Fitting a nanobody to holo-[acyl-carrier-protein] synthase

A proline at the start of a helix, just past a pair of loop histidines, is the landmark of this site on holo-[acyl-carrier-protein] synthase from Bacillales. A 112-residue nanobody was modelled against it, and a script made replacements step by step, always on the best design so far, the current lead. All structures and binding outcomes here were computer predictions, not measurements.

Target sequence: MIYGIGTDLVELKRFQSIDLQRFALRICTKEEIERLPHHPTRFLESLAGRFAAKEAFSKACGTGIGAKLGWLDIEILPNQDGKPVLQIAKQAKMRLFPGKEVHAHVSITHTESYAMAMVVLEEIHNHS

Starting nanobody: EVQLVESGGGLVQAGGSLRLSCVASGINVETLFLAWYRQPPGNERDWVATIFLGLTHYADSVKGRFTVSRDNAKNTLYLQMNSLEPEDTATYYCWDLQHRIWGQGTLVTVSS

Numbering runs sequentially along each chain and follows no antibody scheme. The nanobody's binding loops are CDR1, CDR2 and CDR3.

The first step, F52V, replaced a CDR2 phenylalanine that lay against the target's Leu20, Gln21, Ala24 and Phe43. With it in place, the nanobody was predicted to bind far worse. No reliable pose emerged, and valine was probably too short to cover this largely nonpolar patch.

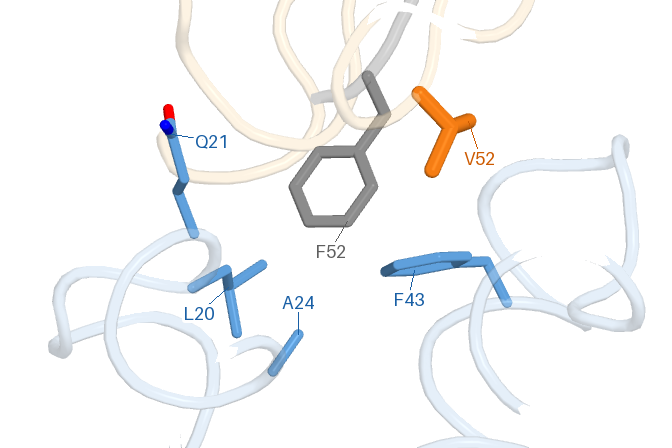
F52V near target Leu20, Gln21, Ala24 and Phe43, with the old side chain gray, the new one orange and target residues blue. Only one of the repeated predictions is pictured each time, with dashes for its possible hydrogen bonds; a bond that most other predictions lack is treated as absent in the text.

E30K changed a CDR1 glutamate that only grazed target Gln21. The modelled complex seemed about as tightly bound, and Glu30 stayed. Lys30 hydrogen-bonded to Gln21 through its own backbone, which may be why reversing the side chain's charge mattered little.

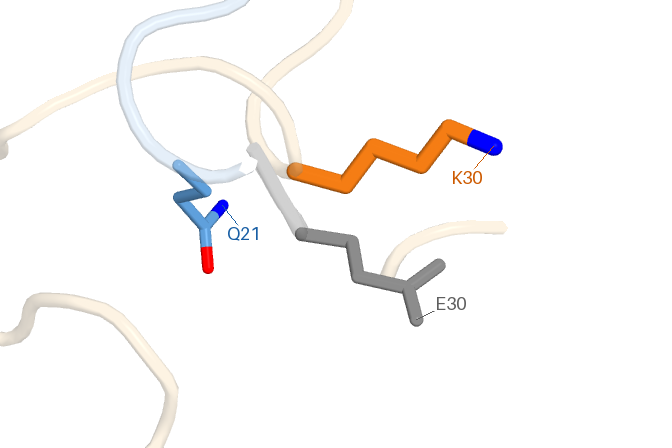
E30K beside target Gln21.

Next came L55K/Q98K/R100K. Leu55 in CDR2 had touched target Ile33. In CDR3, Gln98 had hydrogen-bonded to the target's Ile18 backbone and rested on Leu20, while Arg100 had brushed target Gln16 and Leu44. The prediction was a worse binder. Its placement was uncertain, and no single lysine could be blamed.

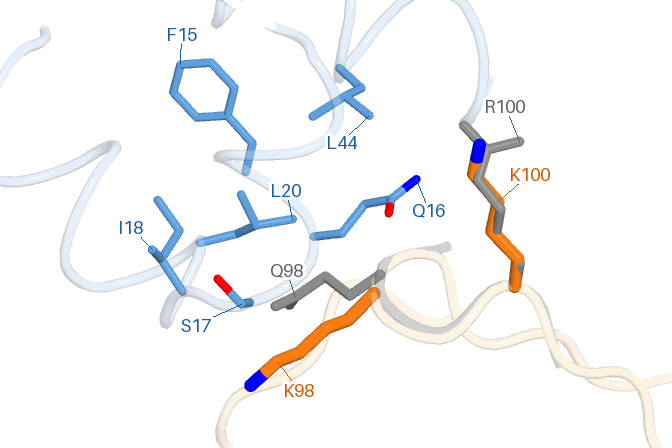
Q98K and R100K near target Gln16, Ile18, Leu20 and Leu44.

L53Y swapped a CDR2 leucine nestled among target Gln21, Leu25 and Ile33. It made the nanobody bind worse in the calculations. There was no trustworthy structure to inspect, but tyrosine may have been too bulky or polar for the spot.

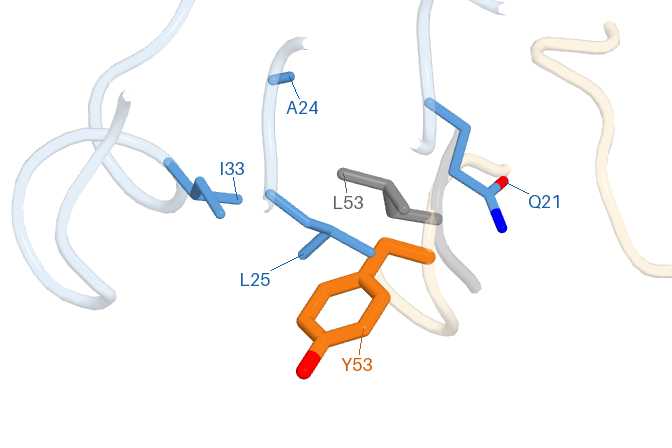
L53Y among target Gln21, Ala24, Leu25 and Ile33.

H57Q/W95T altered a CDR2 histidine that touched and hydrogen-bonded to target His38, and a CDR3 tryptophan resting on target Pro40. Calculations indicated that the pair strongly favored complex formation, and this became the current lead. Gln57 stayed against His38 and bonded to the target's Glu34 backbone, while Thr95 still met Pro40. The nanobody shifted, bringing its Phe33 onto target Leu20 and bonding its Glu30 and Thr31 backbones to target Gln21, though it gave up some contacts with His39 and Pro40. Removing the bulky tryptophan may have allowed the move, but neither replacement was tested alone.

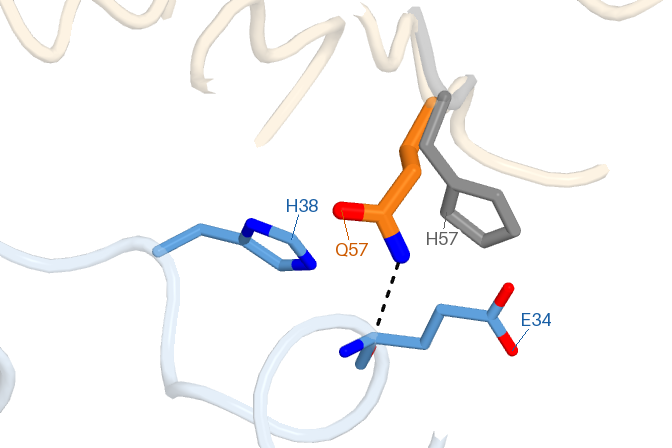
H57Q with target Glu34 and His38, the old binder laid onto the new pose.

T95K then exchanged the new threonine beside target Pro40. It was expected to lower affinity sharply. Lys95 found no steady partner, and the pose moved, costing nanobody Tyr37 a hydrogen bond to the target's His38 backbone. A long, charged side chain probably suited the proline's nonpolar ring poorly.

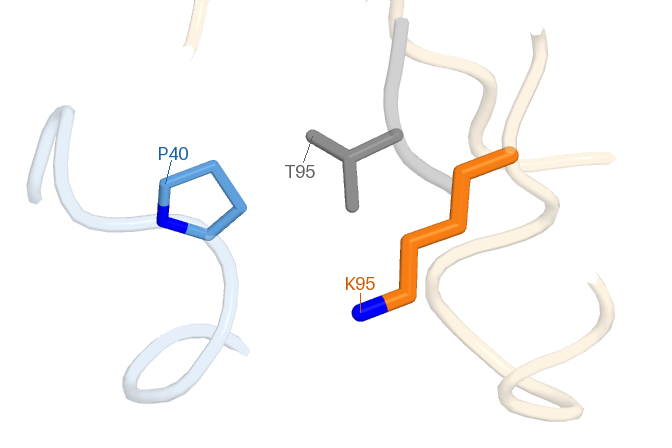
T95K beside target Pro40.

T50D/F52L/L53H reworked CDR2, where Thr50 had hydrogen-bonded to target His38, Phe52 now touched target Ile33, and Leu53 met target Gln21, Leu25 and Ile33. Predicted binding was far worse. The pose was unresolved, though adding charge and polarity beside a greasy patch could have contributed.

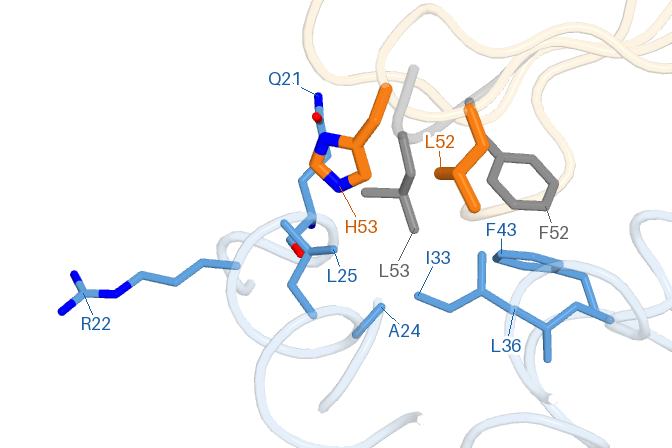
L53H and F52L near target Gln21, Leu25 and Ile33, the variant laid onto the earlier design's pose.

T31Y/Q98H replaced the threonine whose backbone bonded to target Gln21, and the glutamine that bonded to the target's Phe15 and Ile18 backbones and touched Leu20. The computed complex seemed much more loosely bound. Without a dependable pose, lost glutamine bonds and added tyrosine bulk both remained possible causes.

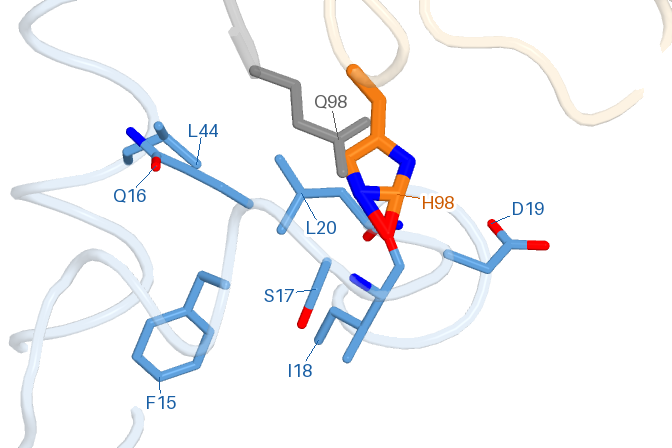
Q98H near target Phe15, Ile18 and Leu20.

L97P/R100H changed CDR3. Leu97 had sat against target His38, His39, Pro40 and Phe43, and Arg100 had bonded to the backbone of target Pro40 and Thr41. The result was probably a much worse binder, by prediction. In a shifted pose, Pro97 kept only Pro40 and His100 had no lasting contact. Proline may have both underfilled the space and bent the loop.

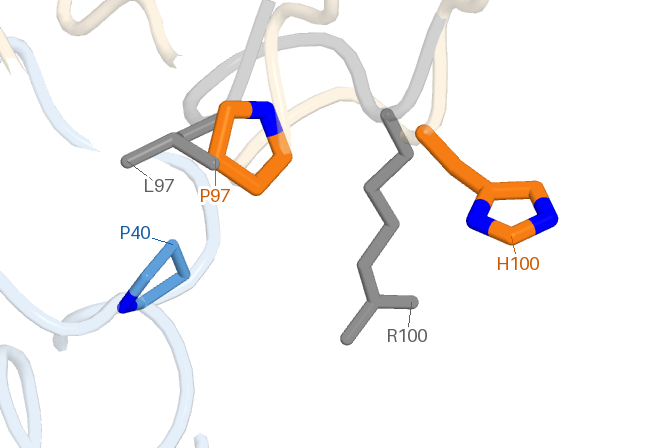
L97P and R100H with target Pro40, the old binder laid onto the new pose.

F52L/L97V trimmed the phenylalanine on target Ile33 and the leucine on target His38, His39, Pro40 and Phe43. This made modelled binding far weaker. No clear arrangement was found, but both new residues were still hydrophobic, suggesting that size and shape mattered too.

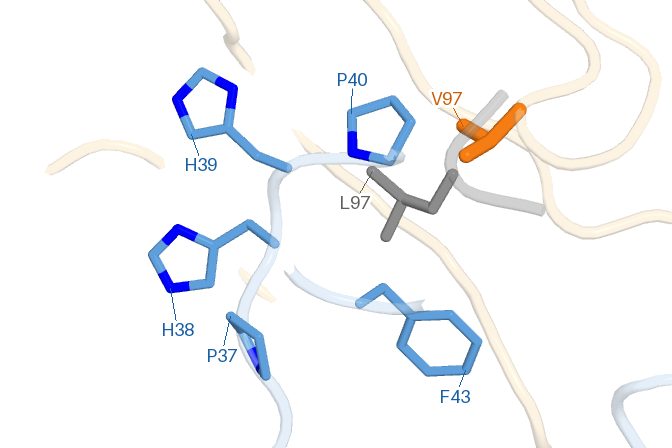
L97V near target His38, His39, Pro40 and Phe43.

E30H/Q98M/H99S replaced residues that hydrogen-bonded to the target: Glu30 to Gln21, Gln98 to the Phe15 and Ile18 backbones, and His99 to the Gln16 backbone. Calculations indicated that the set strongly disfavored complex formation. The new contacts were uncertain, although methionine's lack of glutamine's bonding amide offered one explanation.

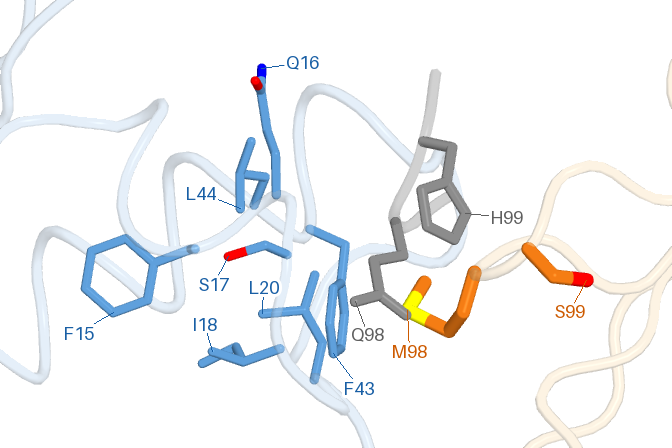
Q98M and H99S near target Phe15, Gln16, Ile18 and Leu20.

R100S shortened the arginine that lay on target Pro40 and bonded to the Pro40 and Thr41 backbones. It was expected to raise affinity, and it joined the current lead. Ser100 kept just the Pro40 backbone bond, so the contacts did not explain the gain.

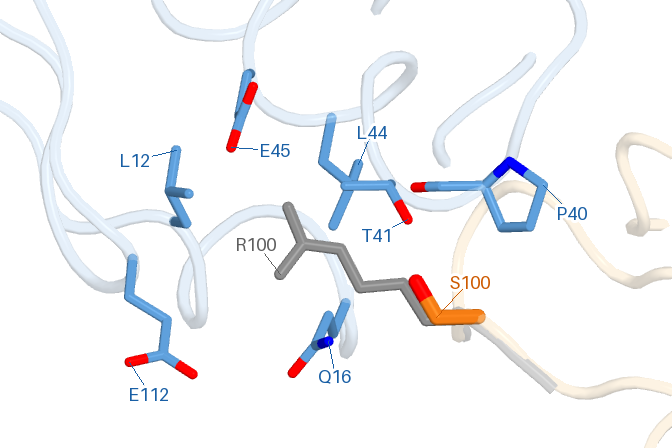
R100S near target Pro40, Thr41 and Leu44.

N28T/F52M/S100R changed a CDR1 asparagine with no stable target contact, the phenylalanine on target Ile33, and the serine bonded to target Pro40. The nanobody was predicted to bind better, and all three were carried forward. Met52 reached target Leu36 and Phe43, and Arg100 regained its old contacts and added target Leu44. Thr28 stayed unengaged, and the CDR1 backbone bonds to target Gln21 disappeared. Since restoring arginine undid the previous step, the benefit likely involved the other two, perhaps through methionine's flexible reach, though neither was isolated.

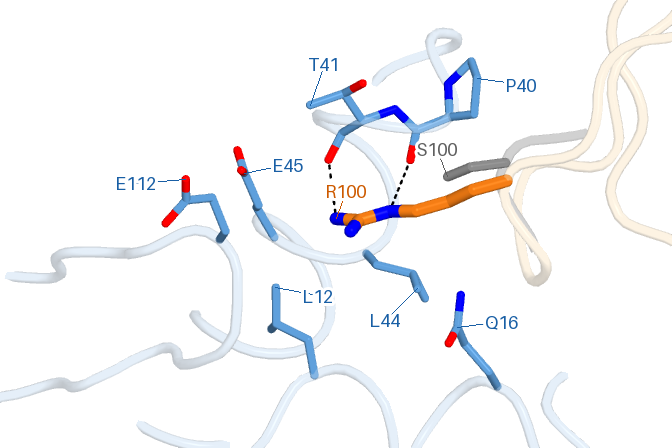
S100R near target Pro40, Thr41 and Leu44.

T95W/Q98K/R100N altered the threonine on target Pro40, the glutamine bonded to target Phe15, Gln16 and Ile18, and the arginine at target Pro40, Thr41 and Leu44. The modelled complex seemed far looser. No convincing pose formed, leaving both crowding at position 95 and lost hydrogen bonds as candidates.

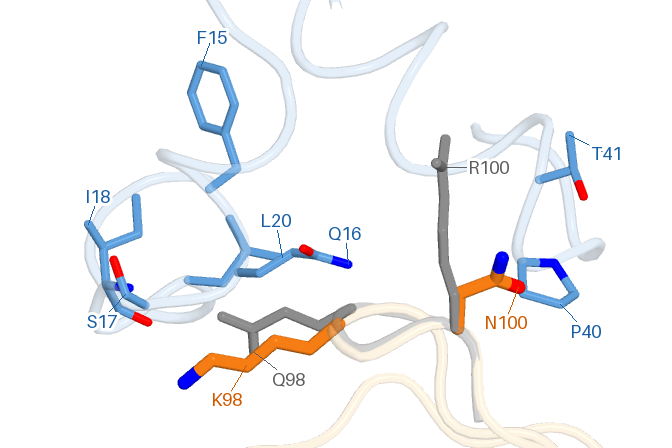
Q98K and R100N near target Phe15, Ile18, Pro40 and Thr41, the variant laid onto the earlier design's pose.

M52F/L97W put rings in place of the methionine on target Leu36 and Phe43 and the leucine on target His38, His39, Pro40 and Phe43. The prediction was a much poorer binder. Both rings found contacts, including target Leu20 and Phe43, but the pose shifted and nanobody Tyr37 lost its hold on target His38. The extra bulk may have pushed the nanobody out of a better fit.

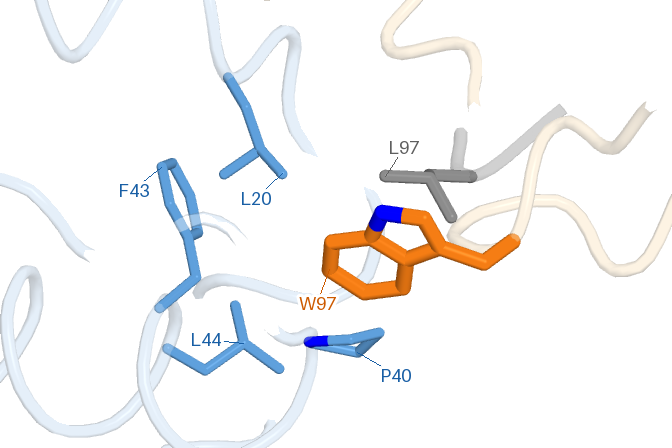
L97W with target Leu20, Pro40, Phe43 and Leu44, the old binder laid onto the new pose.

F33L/Q98K/R100N changed the CDR1 phenylalanine spanning target Leu20, Gln21 and Phe43, along with the glutamine and arginine bonded to the target backbone around Ile18 and Pro40. It was expected to lower affinity greatly. Leu33 lost target Leu20, Lys98 lost the bond to target Phe15, Asn100 merely touched target Pro40, and nanobody His99 let go of target Gln16. These losses probably added up.

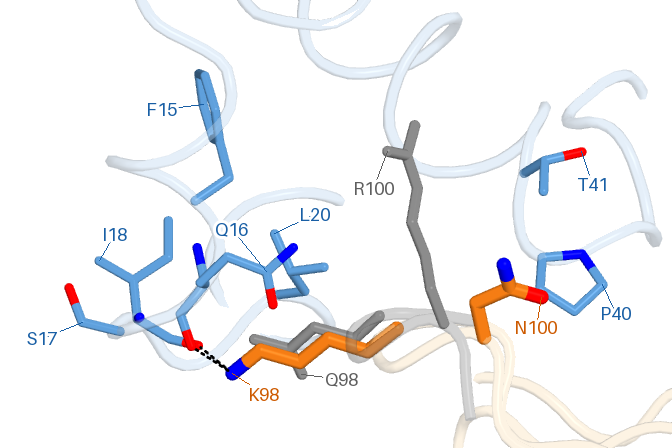
Q98K and R100N near target Phe15, Gln16, Ile18, Pro40 and Thr41.

The best design overall carried N28T/F52M/H57Q/W95T and was predicted to bind far better than the start, with a confidently modelled interface.

Final nanobody: EVQLVESGGGLVQAGGSLRLSCVASGITVETLFLAWYRQPPGNERDWVATIMLGLTQYADSVKGRFTVSRDNAKNTLYLQMNSLEPEDTATYYCTDLQHRIWGQGTLVTVSS

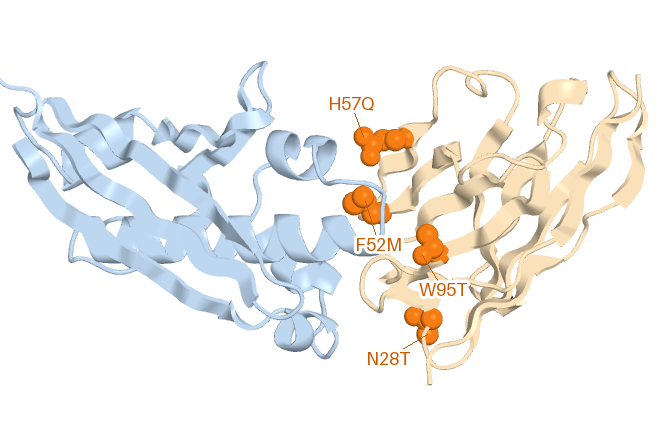
The whole final complex, target pale blue and binder pale orange, with side chains that differ from the start as orange spheres.

The predictions favored a binder that closely surrounded the target's His38, His39 and Pro40. On the nanobody, that meant compact Thr95, medium-sized hydrophobic Leu97, the framework rings of Trp47 and Trp102, and hydrogen bonds from Tyr37 and Thr50, with Gln57 bonding to the nearby Glu34 backbone. The target's nonpolar surface from Leu20 to Phe43 suited the binder's aromatic Phe33, flexible Met52 and aliphatic Leu53. Exposed target backbone suited polar partners at binder positions 98 to 100: glutamine, histidine, and either arginine or serine.

The predictions argued most directly against valine at binder position 52, tyrosine at 53 and lysine at 95. Every variant that replaced the binder's Leu97 or Gln98 also fared worse, always alongside other replacements, so the calculations favored keeping both.